The target was 4-carboxymuconolactone decarboxylase. The site was a largely helical surface, with aromatic and aliphatic side chains bordered by charged and polar ones, and the binder was a 68-residue minibinder with three helices.

Target sequence: MGPQTGLICGRSVSKTEELTINHSSTLDQVRVHVGVALNVGVALNVGVTPIEIKEAIYQCVPHLGFSKTLNAMYQANEVFKERNIPLPVESQKQVNEDTRFDEGLKVQKVIFGDVIEQMQKNTPENQKHIQRFLSAFCFGDIYTRSGLDLKSRELLTLCILSTLGGCENQLKSHVRGNLSVGDDEETMIEAITQSLPYMCFPRTLNALNCVDEIVPESNK

Starting binder: MDTSALERLVAGVEDPKVREGTQRILDRLVERARAAGASTREDYYALIDAFQIKLIEYMDQLLNEPVD

The binder's third helix supplied most of the starting interface, lying across the target's Tyr58, Phe66, Leu70, Phe133 and Phe137. The stretch around its first loop met the target's Ser67, Asn71 and Tyr74. Nothing here was measured: the structures were computed, and each effect on binding was a model's judgment of the interface. Each variant was built on the best design so far, called the reference, and compared with it.

## Variant 1: Leu6 and Glu31

The first variant changed leucine 6 to phenylalanine in the binder's first helix and glutamate 31 to serine in its second. Neither original residue had a consistent contact with the target.

Predicted binding was much stronger, and this variant became the reference. The new side chains also stayed off the target, and binder Leu62 lost its contact with target Met73, so the contacts did not explain the gain. An effect on the binder's own fold was possible, from either edit or both.

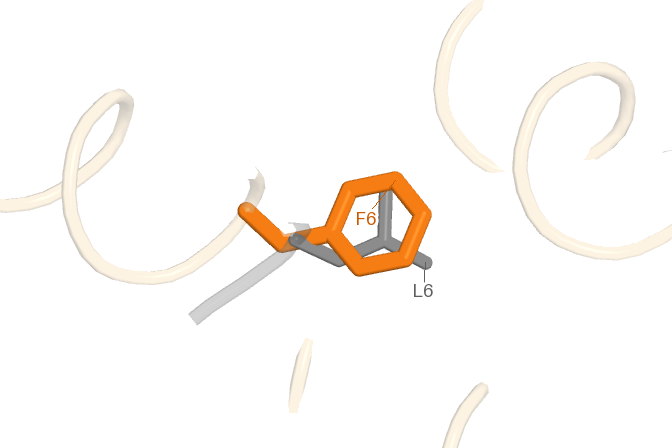
Leucine 6 to phenylalanine, with no target residue near enough to draw; close-ups show the old side chain in gray, the new one in orange and any target residues in blue. Throughout, dashed lines are the polar contacts of just the one model drawn; the text goes by what most predictions agree on, which may be fewer bonds.

## Variant 2: Pro16

Proline 16 to glutamate altered a second-helix residue that made no lasting contact with the target. The predicted effect was neutral, and the edit was dropped. Glutamate found no partner either, consistent with a position outside the interface.

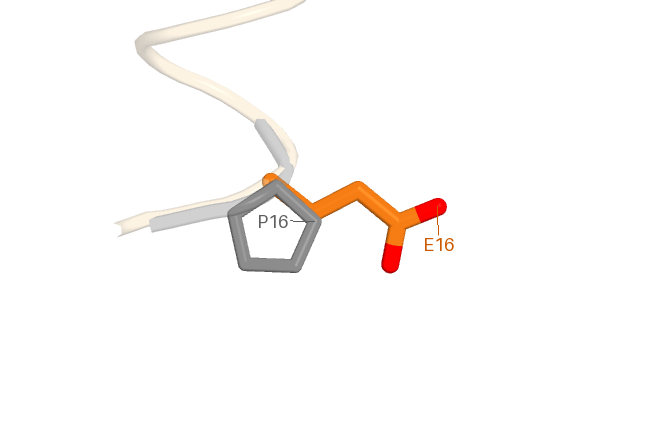
Proline 16 to glutamate, with no target residue in drawing range.

## Variant 3: Leu9 and Asp49

Leucine 9 to lysine was paired with aspartate 49 to proline. In the first helix, Leu9 rested against target Phe66 and had a backbone hydrogen bond with Ser67. In the third, Asp49 formed a salt bridge with target Arg100 and touched Phe133.

The variant underperformed badly in silico. Lys9 kept the backbone bond but left Phe66, while Pro49 retained only Phe133. Proline may have strained the helix, and lysine probably suited an aromatic neighbor less well than leucine, but their effects could not be separated.

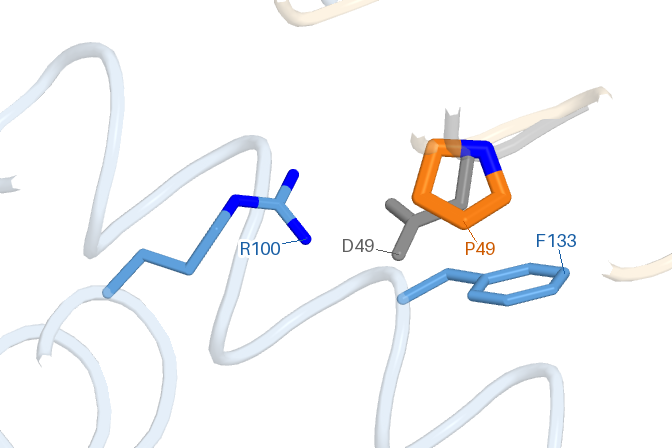
Aspartate 49 to proline, beside target Arg100 and Phe133.

## Variant 4: Asp60

Aspartate 60 to lysine reversed a charge near the end of the third helix. The aspartate had hydrogen-bonded to target Tyr58 and Ser91 and formed a salt bridge with Arg145.

By the model, this variant was far less likely to bind. Lys60 had backbone hydrogen bonds with target Lys54 and Tyr58 and still touched Ser91, but the side-chain hydrogen bonds and salt bridge were gone. The likely cause was the loss of that network, compounded by placing a positive charge near two basic target residues.

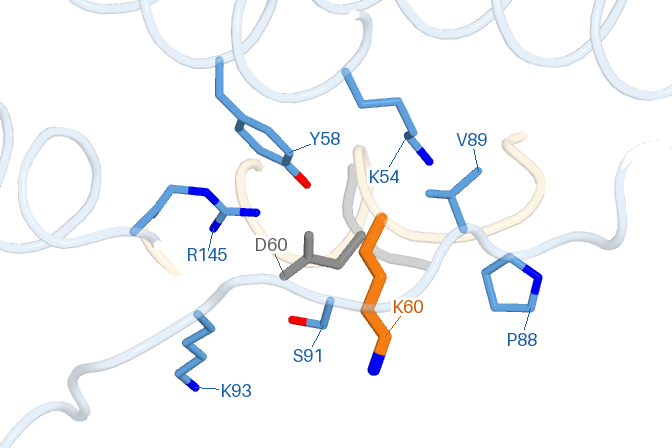
Aspartate 60 to lysine, among target residues including Lys54, Tyr58, Ser91 and Arg145.

## Variant 5: Leu55 and Leu63

The edits were leucine 55 to tyrosine, in the third helix, and leucine 63 to tyrosine, in the loop after it. Leu55 had touched target Phe66, and Leu63 had lain against target Met73 and Tyr74.

Predicted binding was essentially unchanged, so the reference stayed. Tyr55 reached target Val61, Phe66 and Leu70 and made hydrogen bonds, including one to Thr69, while Tyr63 shifted to target Leu87. Binder Ile56 and Met59 lost some packing, however, which may have offset the additions.

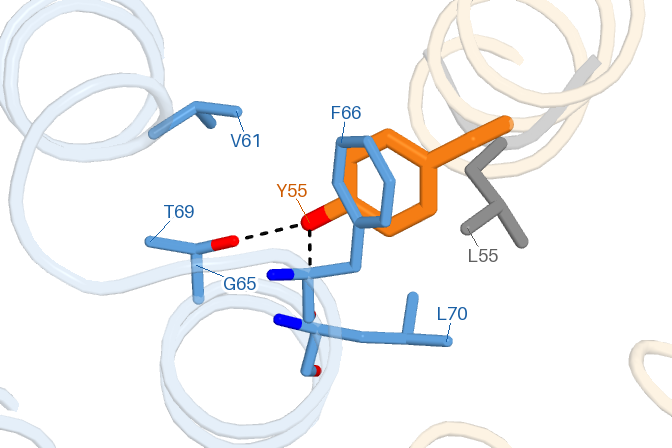
Leucine 55 to tyrosine, with target Val61, Phe66, Thr69 and Leu70.

## Variant 6: Ile53 and Asp60

Isoleucine 53 to valine came with aspartate 60 to tyrosine, both in the third helix. Ile53 had leaned on target Glu97 and Arg100, and Asp60 had held its polar links to target Tyr58, Ser91 and Arg145.

The predicted effect was strongly negative. Val53 touched only Arg100, and Tyr60 lost the salt bridge and side-chain hydrogen bonds. The resemblance to variant 4 made the missing aspartate the main suspect, although the shorter valine could have contributed.

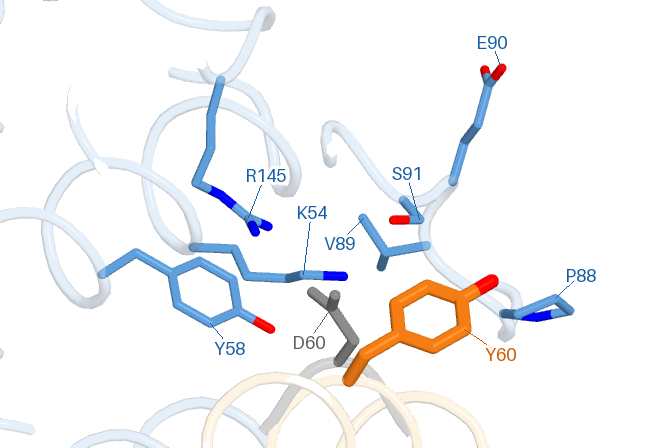
Aspartate 60 to tyrosine, near target Lys54, Tyr58, Ser91 and Arg145.

## Variant 7: Val13 and Glu14

The binder's first loop received valine 13 to isoleucine and glutamate 14 to glutamine. Val13 had only grazed target Ser67, Leu70 and Asn71. Glu14 had contacted target His33 and Asn71, with a hydrogen bond to the former and a backbone bond to the latter.

Predicted binding was weaker. Ile13 settled against Ser67, while Gln14 kept just the backbone bond to Asn71. Losing His33 was a plausible cost, but so was extra bulk at position 13.

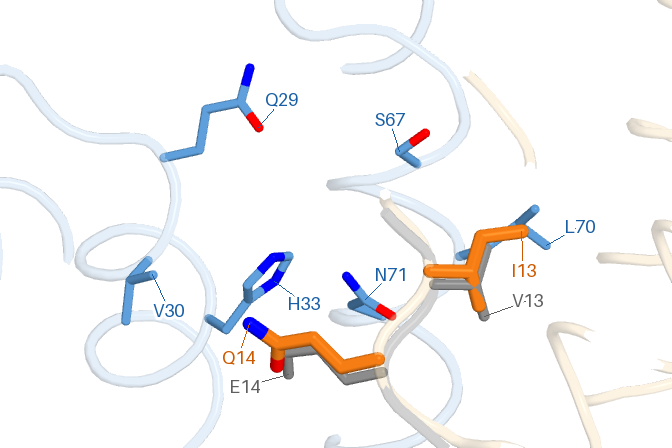
Glutamate 14 to glutamine and valine 13 to isoleucine, with target His33, Ser67, Leu70 and Asn71.

## Variant 8: Leu63

Leucine 63 to proline replaced the loop residue that lay against target Met73 and Tyr74. This variant outperformed the reference in silico and took its place.

Pro63 contacted target Leu87. Binder Asp60 gained a salt bridge and a backbone hydrogen bond with target Lys54, and binder Ile56 gained a backbone bond with target Tyr58. Tyrosine at position 63 had also reached Leu87, in a variant with no net benefit, so proline may instead have helped by restricting the backbone and positioning the end of the helix.

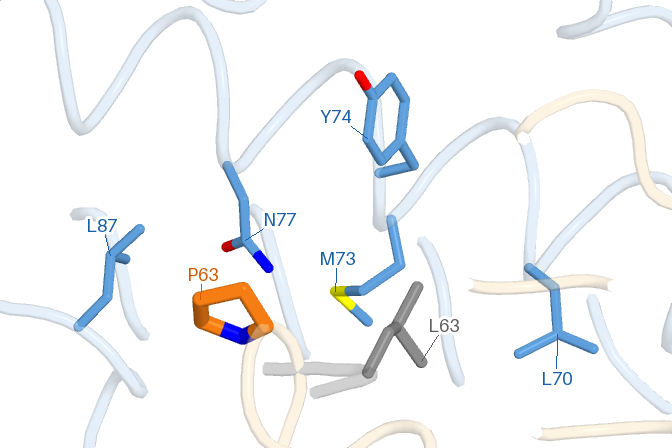
Leucine 63 to proline, with target Met73, Tyr74, Asn77 and Leu87.

## Variant 9: Leu55 and Met59

Leucine 55 to tryptophan and methionine 59 to tyrosine put larger side chains on the third helix. Leu55 had touched target Phe66, while Met59 had nestled among target Tyr58, Val61, Phe66, Thr69, Leu70 and Met73.

The model judged binding much less likely. Trp55 added Leu70, and Tyr59 made new hydrogen bonds but lost Val61 and Met73. Binder Leu9 also came away from target Phe66. Flexible methionine probably fitted this pocket better than a rigid ring, though crowding by tryptophan could not be excluded.

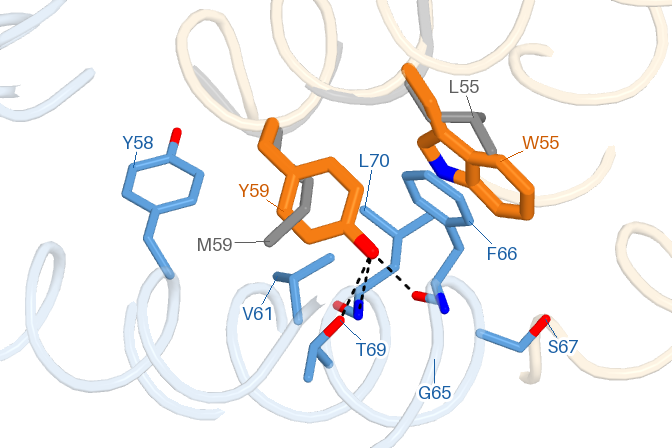
Methionine 59 to tyrosine and leucine 55 to tryptophan, with target Tyr58, Val61, Phe66, Thr69 and Leu70.

## Variant 10: Val13 and Ile56

This variant combined valine 13 to threonine with isoleucine 56 to tyrosine. Val13 had brushed target Ser67, Leu70 and Asn71. Ile56, in the third helix, had packed against target Phe66, Phe137 and Asp141, with a backbone bond to Tyr58.

Together they had a negative predicted effect. Thr13 met Leu70, and Tyr56 gave up Phe137 while adding contacts, including hydrogen bonds to target Arg145 and the Asp141 backbone. The contacts offered no clear explanation, though burying either new hydroxyl might have carried a cost.

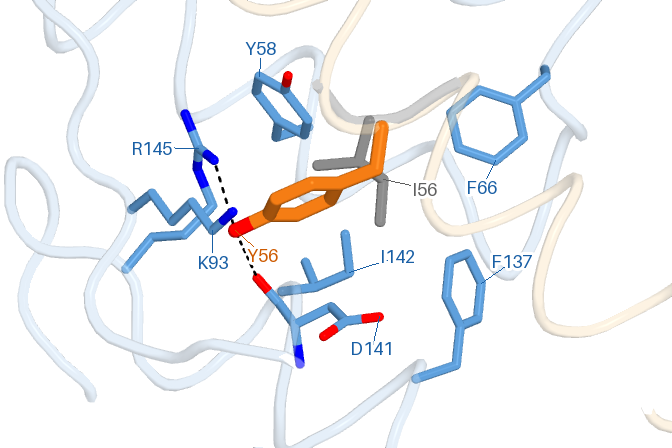
Isoleucine 56 to tyrosine, with target Tyr58, Phe66, Phe137, Asp141 and Arg145.

## Variant 11: Gln61

Glutamine 61 to arginine changed a third-helix residue that only skimmed target Pro88. Binding was about as likely as before, by the model, and the edit was not kept. Arginine made the same marginal contact, suggesting that this side chain contributed little.

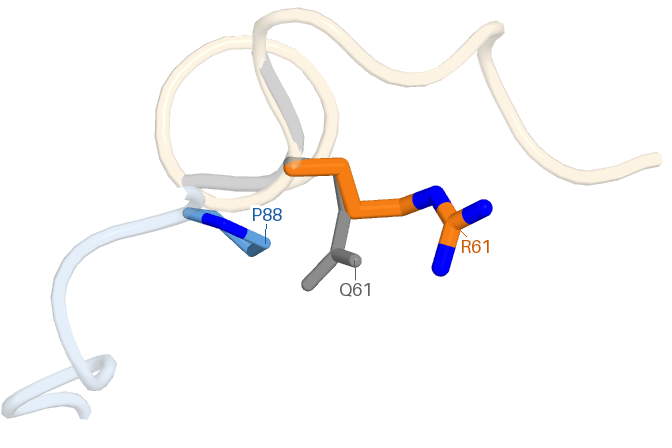
Glutamine 61 to arginine, near target Pro88.

## Variant 12: Ile56

Isoleucine 56 to phenylalanine was made alone, at the position touching target Phe66, Phe137 and Asp141. In silico it ran level with the reference, which was retained.

Phe56 kept those neighbors and added packing with target Tyr58, Ile142 and Arg145, but the backbone bond to Tyr58 and some contacts elsewhere disappeared. A ring evidently fitted here, so the setback in variant 10 more likely arose from tyrosine's hydroxyl or from Thr13.

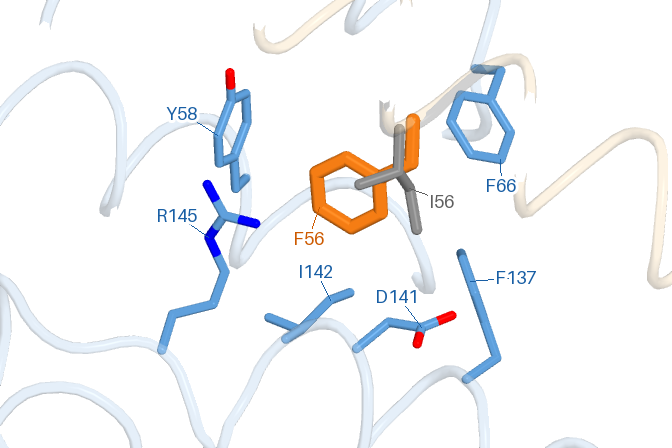
Isoleucine 56 to phenylalanine, with target Tyr58, Phe66, Phe137, Asp141, Ile142 and Arg145.

## Variant 13: Val18 and Asp49

Valine 18 to alanine accompanied aspartate 49 to asparagine. Val18, in the second helix, had touched target Leu70, and Asp49 had paired with target Arg100 while resting on Phe133.

Predicted binding came out weaker. Ala18 contacted target Tyr74 instead of Leu70, and Asn49 kept Phe133 but exchanged the salt bridge for a hydrogen bond. Reduced hydrophobic cover of Leu70 was one possible cause, although this pair alone could not establish it.

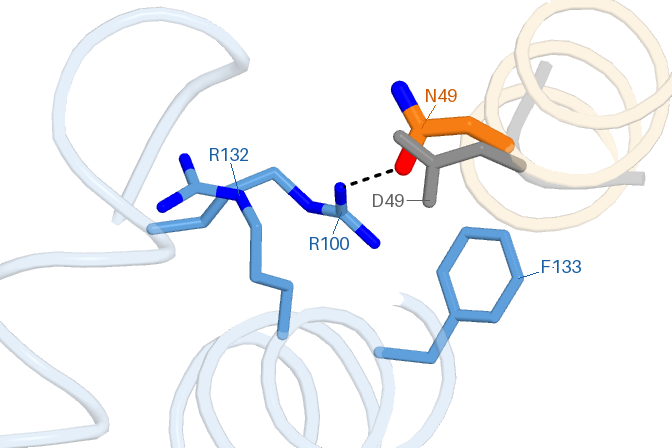
Aspartate 49 to asparagine, with target Arg100, Arg132 and Phe133.

## Variant 14: Asp49

Aspartate 49 to serine, on its own, shortened the same partner of target Arg100 and Phe133. There was no appreciable predicted effect, and the reference kept aspartate.

Ser49 scarcely reached either residue, while binder Gln52 picked up a hydrogen bond to Arg100. The salt bridge therefore seemed dispensable, perhaps because of that compensation. This shifted suspicion in variant 13 toward Ala18, without clearing asparagine.

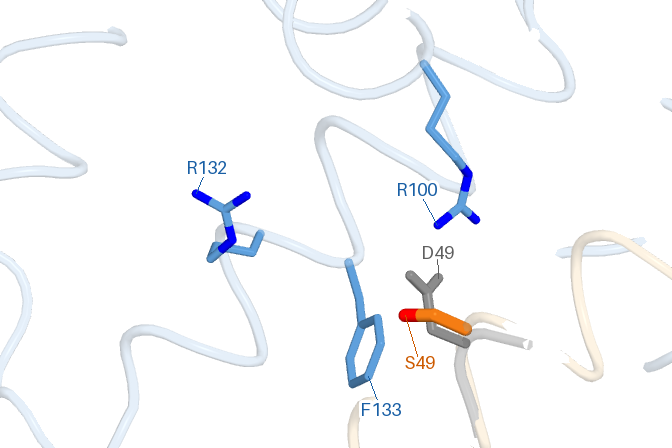
Aspartate 49 to serine, with target Arg100, Arg132 and Phe133.

## Variant 15: Val13 and Gln52

Valine 13 to threonine was combined with glutamine 52 to tryptophan. Val13 had made only glancing contact with target Ser67, Leu70 and Asn71, and Gln52, in the third helix, had lain against target Phe66 and Phe137.

The pair underperformed in silico. Thr13 stayed at the fringe, and Trp52 touched the same two phenylalanines, gaining no partner for its bulk. Tryptophan may have been too large, but every variant that replaced Val13 had fared worse, so either edit could have been responsible.

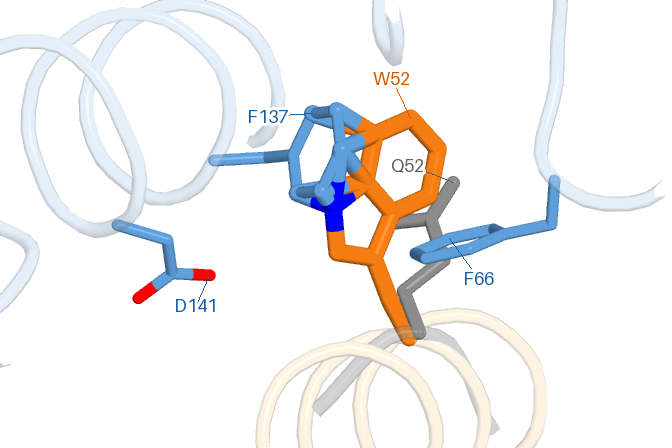
Glutamine 52 to tryptophan, with target Phe66, Phe137 and Asp141.

## The best design and what the predictions favored

The best design was variant 8, carrying leucine 6 to phenylalanine, glutamate 31 to serine and leucine 63 to proline. Its predicted binding was much stronger than that of the start, and its interface was modelled with confidence.

Final binder: MDTSAFERLVAGVEDPKVREGTQRILDRLVSRARAAGASTREDYYALIDAFQIKLIEYMDQLPNEPVD

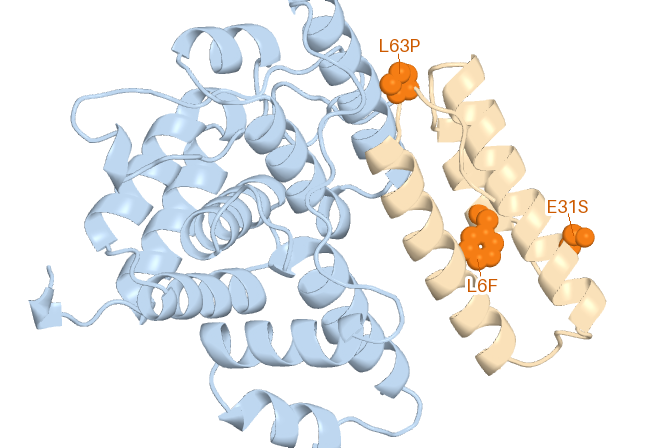
The final complex, with the target in pale blue, the binder in pale orange and the side chains that differ from the start as orange spheres.

The predictions favored a third helix that combined hydrophobic packing with an acidic anchor. The clearest preference was for binder Asp60, facing the target's Lys54, Tyr58, Ser91 and Arg145. Binder Leu9, Gln52, Leu55, Ile56 and Met59 covered the patch around target Phe66, where medium-sized, mostly nonpolar side chains sufficed and larger rings brought no net gain. Proline was favored at binder position 63, as was the pair Phe6 and Ser31 away from the interface. Positions 16, 49, 56 and 61 each tolerated a substitution.

Above all, the predictions argued against replacing Asp60. On the less certain evidence of paired edits, they also favored keeping the binder's Leu9, Val13, Glu14, Val18 and flexible Met59, and avoiding proline within the third helix or tryptophan at positions 52 and 55.